Redesigning a minibinder against a Thioalkalivibrio PilZ domain protein

The starting design is a 79-residue, three-helix minibinder that lies against a mostly helical surface of its target, the cyclic di-GMP receptor atypical PilZ domain-containing protein from Thioalkalivibrio. All structures and outcomes here are computed predictions, and nothing has been measured.

Target sequence: MTASEWSEYLGDDLRVSSALAVGPSDRALTDPGLAQRLIESLDLFDDTHPRSIPHEDESAPEIQRLEHKLDLLLHLVAESLHPARPAPVEATLSRHGIVLPAGTVPEDCDRLEIYLSRLLPQPCVLGVESPTTAGDVQLMRWADMEGSLREALGRWIFRLHRREIADKRQKVDAGHN

Starting binder: MSRRRRREAERILRKFSLIMLFLELAKRESGGENGERYARFYRAFYEARRVFYEIFVDPGDISRDEVDRAFENIFRAAR

Here is the predicted structure of the unmutated complex.
């Protein structure tokens, strides 16, 4: 199945492939407002990773020190709240759907739990339409996804895409050194 | 306060709010000793956030040492 045949599930919108801790869930669906807040919170952690964007030393030292302490506390809270996560799988997702390796979820799966970040202590549980297995992948559309949540997901996917492009440029530049 | 410092302070306040949200959710789903531990953790974060807010958004007499002590109380409450 080609990427163009995936458009029935992922749409024509931007899609991103990433190793993602995701699996089937029997938990209650996350309230759409809460799911939106969890997804939107992911921008708070973008600065904790190496970036190609120049980092200025002009930030006030006391604010940086306090933020580092807060990040440590957030990590401790997250570790205290969740047990083992599922092993990451190669996922391709858009604001309309998700593609997973075949065998990741049962045929009657109606929801996924997605661990958006190691710093978030709870998974986001989203509804999916029944999976379709095609070759070595399973394809699903998001079920009954509220519009503001879909847009938050799209913004997150855009940030992941921008990061992927920046990482490629950094690897190329490092190869010339 | 400069525009850059204001953005940084708001980012930290958002992190406090996120942590407190997670602790409230964990408290609701937990009982007994775990629920009480999360409630203590929540109160410690609430006090640290109040101290931070008074220094950076609505300046008062609270010193940097008071902020550091508030964070120490959070670490102590975790154990």
């Amino acid at each position: 199945m080609t990427a163009s045949e995936w458009s029935e599930y992922l749409g024509d919108d931007l899609r991103v492939s990433s190793a993602l801790a995701v699996g089937p869930s029997d938990r209650a669906l996350t309230d759409p407002g809460l799911a939106q807040r969890l997804i939107e919170s992911l921008d708070l952690f973008d600065d904790t990773h190496p970036r190609s964007i120049p980092h200025e030393d002009e930030s006030a030292p006391e604010i940086q020190r306090l933020e580092h302490k807060l990040d440590l506390l957030l990590h401790l809270v997250a570790e205290s709240l969740h047990p083992a996560r599922p092993a990451p799988v190669e996922a391709t997702l858009s604001r309309h759907g998700i593609v997973l390796p075949a065998g990741t979820v049962p045929e009657d799966c109606d929801r996924l739990e997605i661990y958006l970040s190691r710093l978030l202590p709870q998974p986001c549980v989203l509804g999916v339409e029944s999976p379709t297995t095609a070759g070595d992948v399973q394809l699903m559309r998001w079920a009954d996804m509220e519009g503001s949540l879909r847009e938050a997901l799209g913004r997150w996917i855009f940030r992941l895409h921008r990061r992927e492009i920046a990482d490629k440029r950094q690897k190329v530049d490092a190869g010339h050194n | 306060m400069s525009r850059r410092r204001r953005r940084e302070a708001e980012r930290i306040l958002r992190k406090f709010s996120l942590i407190m949200l997670f602790l409230e959710l964990a408290k609701r789903e937990s009982g007994g000793e775990n629920g009480e531990r999360y409630a203590r953790f929540y109160r410690a974060f609430y006090e640290a956030r109040r101290v931070f807010y008074e220094i950076f958004v609505d300046p008062g007499d609270i010193s940097r040492d008071e902020v550091d002590r508030a964070f120490e109380n959070i670490f102590r409450a975790a154990r």

Residues belong to the binder unless labelled as the target's. Helix 1 sets Arg11 and Lys15 against target Leu44 and Glu67, then continues through Phe22 and Leu25 toward target Leu38 and Leu34. Phenylalanines from helices 2 and 3 line the leucine-rich target helix that carries Leu66, Leu70 and Leu73. Each step modifies the baseline, meaning the best design so far.

Step 1. With Lys15→Trp + Leu21→Trp, binding is predicted to be severely compromised. In helix 1, Lys15 forms salt bridges with target Glu67 and Asp71, while Leu21 rests on target Arg37. The variant cannot be placed reliably on the target. Losing the charge pairs or adding two bulky rings could be responsible, and the effects cannot be separated.

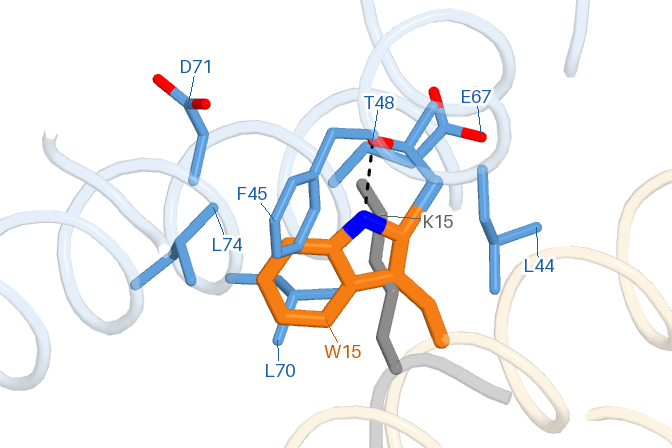
Lys15→Trp, with the old side chain gray, the new one orange, and target residues including Leu44, Glu67 and Asp71 blue. The close-ups each come from a single predicted structure, whose polar contacts are dashed; the text goes by what most predictions agree on, which may be fewer bonds.

Step 2. Following Phe52→Tyr, the binder is expected to bind more weakly. Either ring packs from helix 2 onto target Leu66, so the contacts do not explain the loss. The added hydroxyl may be costly to bury beside a leucine.

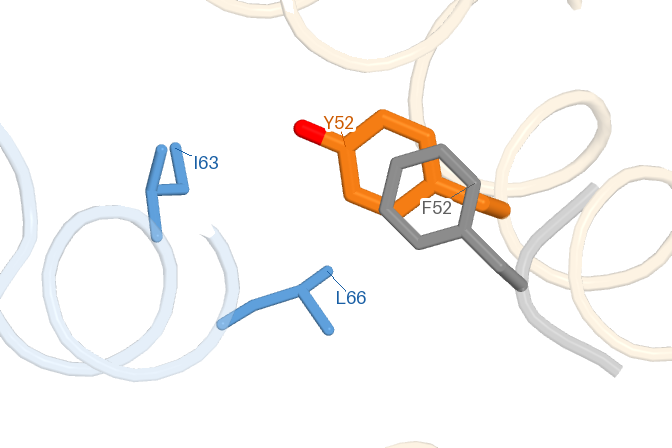
Phe52→Tyr beside target Ile63 and Leu66.

Step 3. The binder bearing Arg11→Leu is predicted to stick worse than the baseline. Arg11 lies on target Leu44, hydrogen-bonds to its backbone and pairs with target Glu67. No dependable arrangement emerges with leucine, which can make neither polar interaction, suggesting that hydrophobic contact alone is insufficient here.

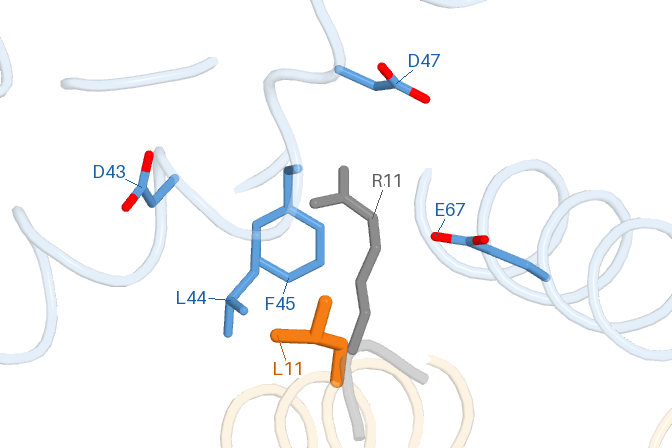
Arg11→Leu near target Asp43, Leu44 and Glu67.

Step 4. With Ile12→Val + Arg64→Leu, modelled binding improves. The smaller Val12 keeps the helix 1 contact with target Glu67. In helix 3, Arg64 sits near the like charge of target Arg65, whereas Leu64 has no consistent partner. Phe22 gains contact with target Gln122 and Phe45 with target Leu70, while Glu8 loses its hydrogen bond to target Ser59. Relief of repulsion is a plausible cause, though neither replacement is tested alone. Both enter the baseline.

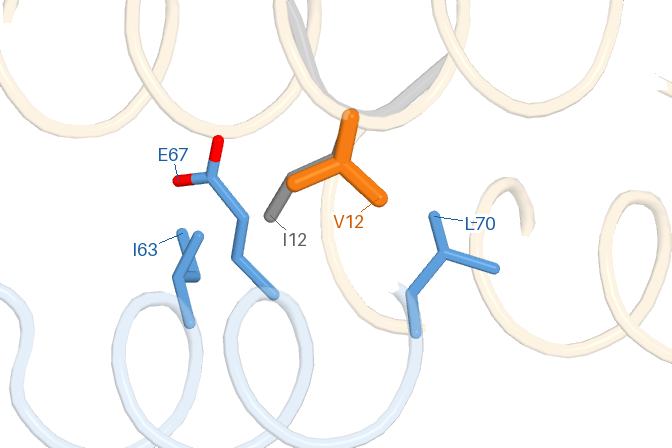
Ile12→Val with target Ile63, Glu67 and Leu70.

Step 5. Following Val12→Lys + Val67→Phe, predicted binding is far weaker. Val12 touches target Glu67, and Val67 in helix 3 touches target Leu66. The variant's placement is uncertain, so its contacts are unknown. One or both sites may lack room for a larger side chain.

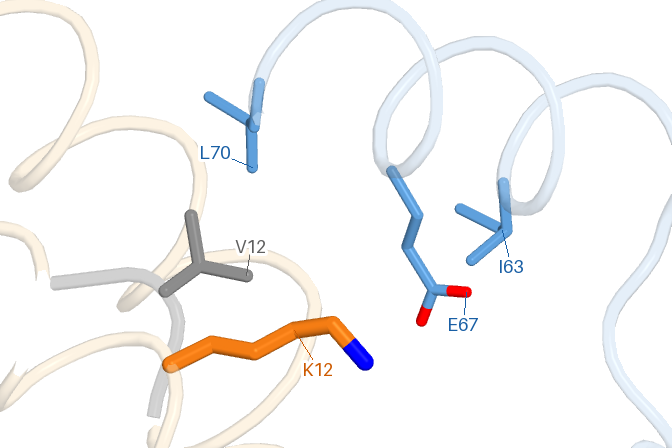
Val12→Lys with target Ile63, Glu67 and Leu70.

Step 6. The binder bearing Phe16→Asp + Phe52→Ala is expected to hold less well than the baseline. Asp16 gives up the ring's packing on target Leu70, although Ala52 still reaches target Leu66. A few contacts form elsewhere, but Arg11 loses its hydrogen bond to the target backbone and Lys15 leaves target Leu70. Removing two rings from a hydrophobic surface probably outweighs the gains.

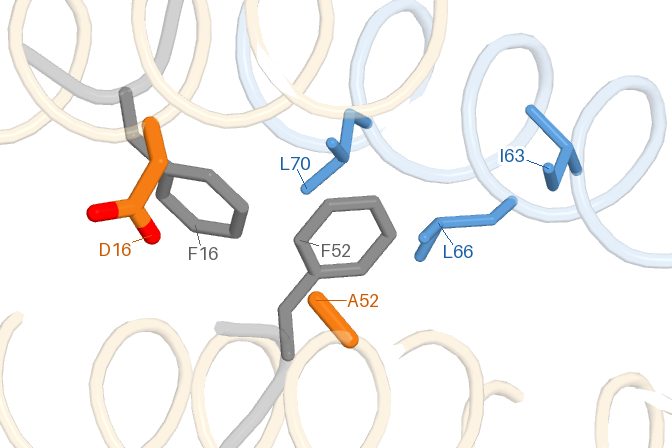
Phe16→Asp + Phe52→Ala with target Ile63, Leu66 and Leu70.

Step 7. With Arg11→Glu + Phe71→Leu, computed binding is badly compromised. The first replacement reverses the charge facing target Glu67. The second shrinks a helix 3 side chain that spans target Leu66, Lys69, Leu70 and Leu73. No trustworthy complex results. Harm from losing Arg11 would agree with step 3, but Leu71 may contribute too.

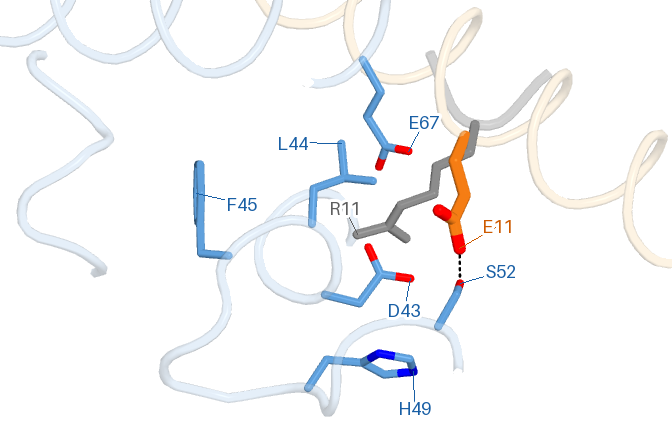
Arg11→Glu near target Asp43, Leu44 and Glu67.

Step 8. Following Glu72→Asp, the binder is predicted to bind about as strongly as before. Glu72 in helix 3 makes no lasting contact, while Asp72 forms a salt bridge with target Lys69. That lysine already pairs with binder Asp68, so a second partner may add little. The baseline keeps Glu72.

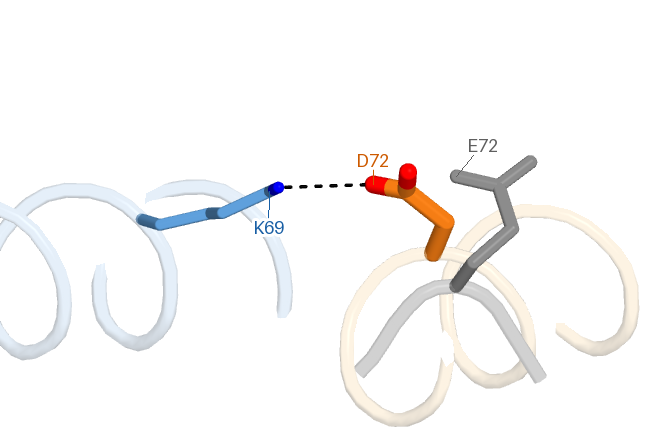
Glu72→Asp beside target Lys69.

Step 9. The binder bearing Asp68→Gly sticks worse than the baseline in the prediction. Asp68 bridges to both target Arg65 and Lys69, and glycine engages neither. Leu21 also loses contact with target Leu34. The missing salt bridges are the likely cause, although glycine may also loosen helix 3.

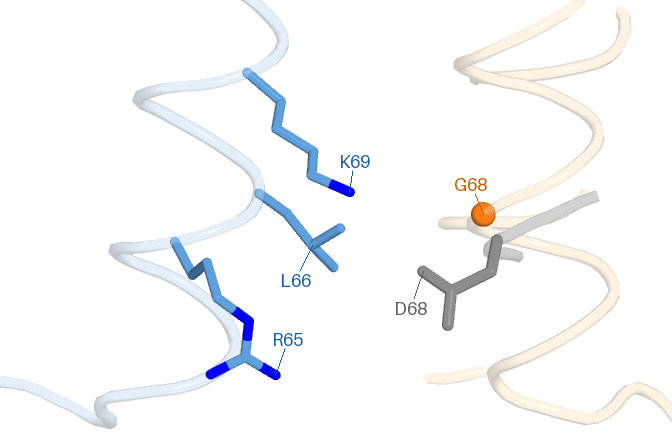
Asp68→Gly with target Arg65, Leu66 and Lys69.

Step 10. With Arg5→Lys, binding is expected to be essentially untouched. In this baseline, Arg5 near the start of helix 1 lies against target Ala60 and Ile63 and pairs with target Glu62. Lysine preserves the charge and all these contacts. A new contact between Phe41 and target Ser80 brings no evident benefit, and Arg5 stays.

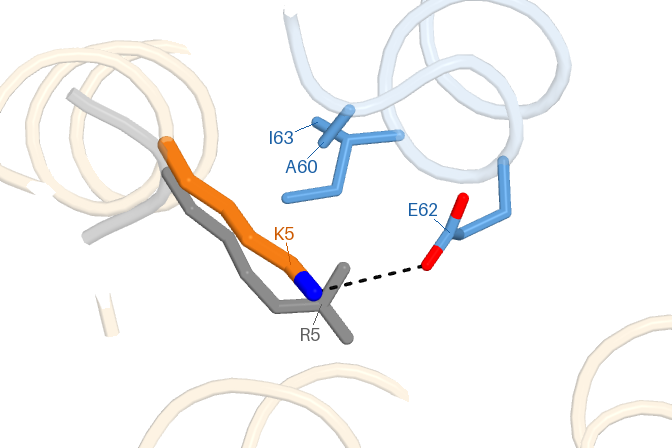
Arg5→Lys with target Ala60, Glu62 and Ile63.

Step 11. Following Phe22→Tyr + Phe71→Met, modelled binding is about as strong as before. Tyr22 keeps the contacts with target Leu38 and the target loop from Leu120 to Gln122. Flexible, hydrophobic Met71 reaches the same partners as Phe71, though Phe56 comes away from target Glu62 and Leu66. The pair appears tolerated but is not carried forward.

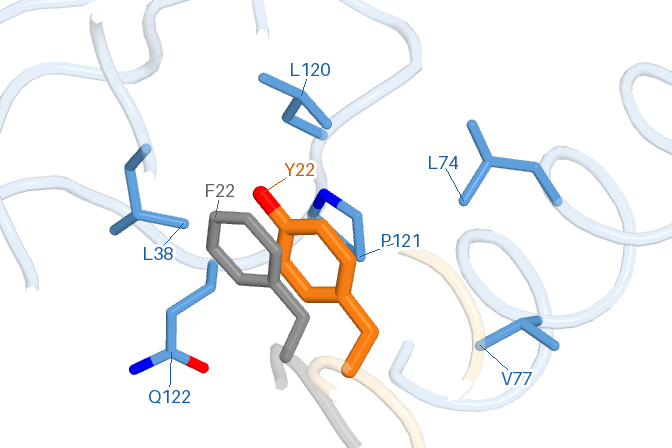
Phe22→Tyr among target Leu38, Leu120, Pro121 and Gln122.

Step 12. The binder bearing Phe75→Ile is predicted to stick about as well as the baseline. Near the end of helix 3, Phe75 covers target Leu73 and Leu76, while isoleucine reaches only the former. The second contact therefore seems dispensable. The baseline is unchanged.

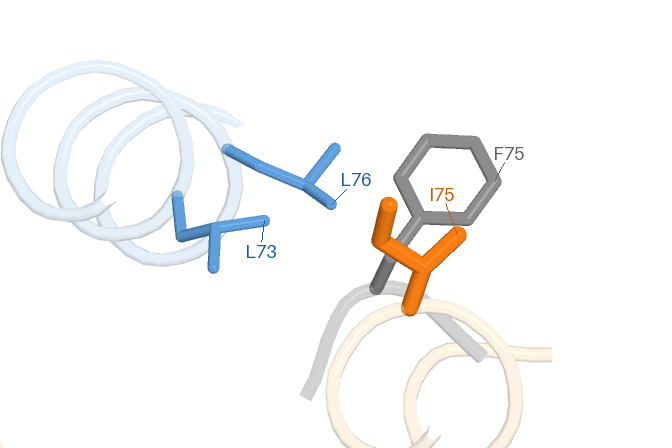
Phe75→Ile beside target Leu73 and Leu76.

Step 13. With Phe75→Tyr, computed binding is much the same. Tyrosine retains the contacts with target Leu73 and Leu76. Unlike position 52, this site accepts a hydroxyl, perhaps because it can point toward solvent. Phe75 is kept.

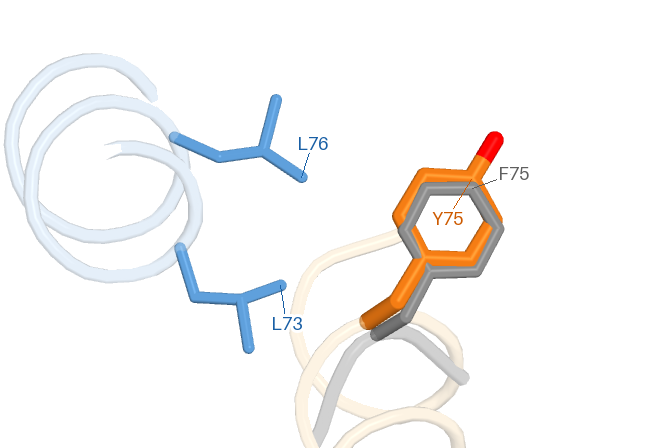
Phe75→Tyr beside target Leu73 and Leu76.

Step 14. Following Leu25→Ala, the binder is predicted to bind far more strongly. Leu25 touches target Leu34 and Gln122, and alanine keeps only the first. Helix 1 repacks: Phe22 gains target Leu34 and Arg37, and Ile19 exchanges target Leu70 for target Phe45. Arg14 loses its salt bridge to target Asp43, and Leu21 leaves target Leu34. The smaller side chain plausibly lets the helix settle with Phe22 better enclosed. Ala25 joins the baseline.

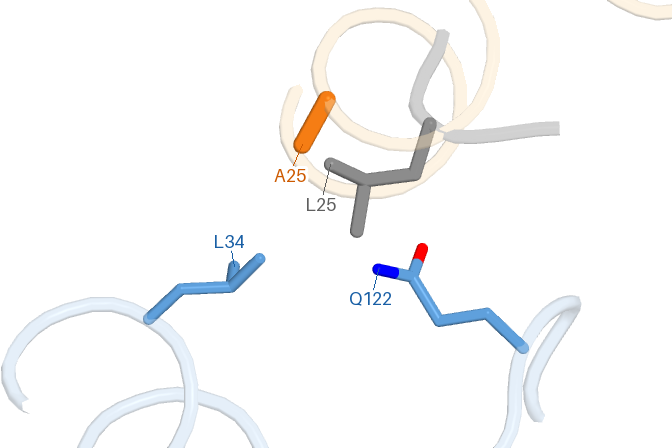
Leu25→Ala with target Leu34 and Gln122.

Step 15. The binder bearing Ala25→Met + Leu64→Phe is expected to stick far worse than the baseline. Met25 touches target Leu34 and reaches target Gln122 again, while Phe64 leans on target Glu62, which Leu64 only grazes. The repacking of step 14 is reversed. This points to bulk at position 25, although a cost from Phe64 cannot be excluded.

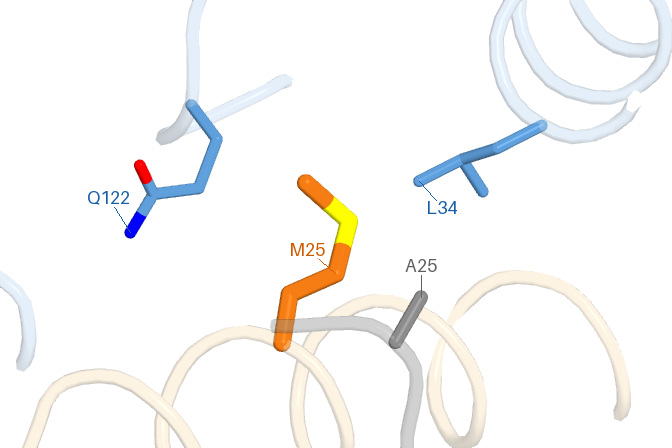
Ala25→Met with target Leu34 and Gln122.

Step 16. With Arg5→Glu, predicted binding improves. By now Arg5 touches only target Ala60, and glutamate does the same, so the contacts leave the gain unexplained. An acidic residue may stabilize the arginine-rich start of helix 1. Glu5 is carried forward.

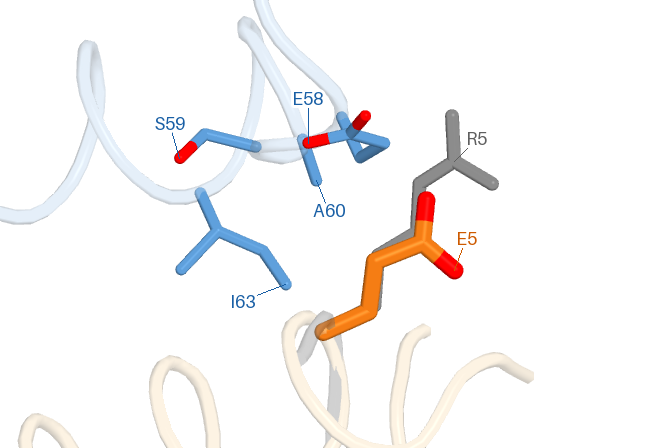
Arg5→Glu near target Glu58, Ser59, Ala60 and Ile63.

The best design overall carries Arg5→Glu + Ile12→Val + Leu25→Ala + Arg64→Leu. Its interface is modelled with confidence, and its predicted binding is far better than that of the starting design.

Final binder: MSRRERREAERVLRKFSLIMLFLEAAKRESGGENGERYARFYRAFYEARRVFYEIFVDPGDISLDEVDRAFENIFRAAR

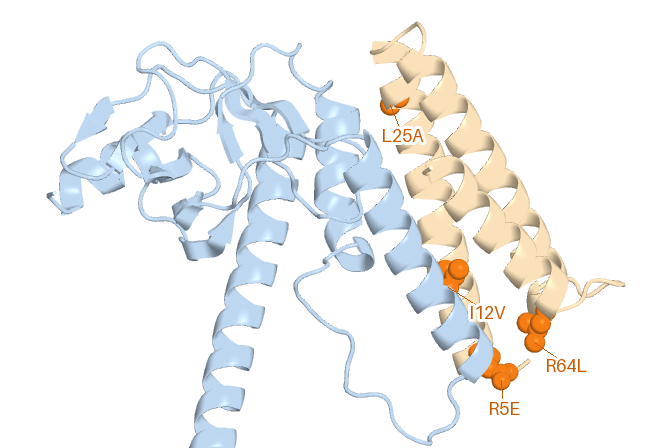
The final complex, with the target pale blue, the binder pale orange and the side chains that differ from the start as orange spheres.

Against this target, the predictions favor a hydrophobic face bordered by complementary charges. Phe16, Phe41, Phe45, Phe52, Phe56 and Phe71 cover the target's leucine-rich helix, and Phe22 fits between target Leu38 and Pro121. Positive side chains at binder positions 11 and 15 meet target Glu67, while Asp68 pairs with target Arg65 and Lys69.

The largest predicted gain comes from a small residue at position 25. Glutamate at position 5 is also favored, as is valine at 12 combined with leucine at 64. Position 75 accepts isoleucine or tyrosine, and Tyr22 with Met71 is tolerated. The predictions argue against removing Arg11 or Asp68 and against adding a hydroxyl at position 52. On the less specific evidence of paired replacements, they also discourage tryptophans at 15 and 21, lysine at 12 with phenylalanine at 67, stripping the rings from 16 and 52, and restoring bulk at 25.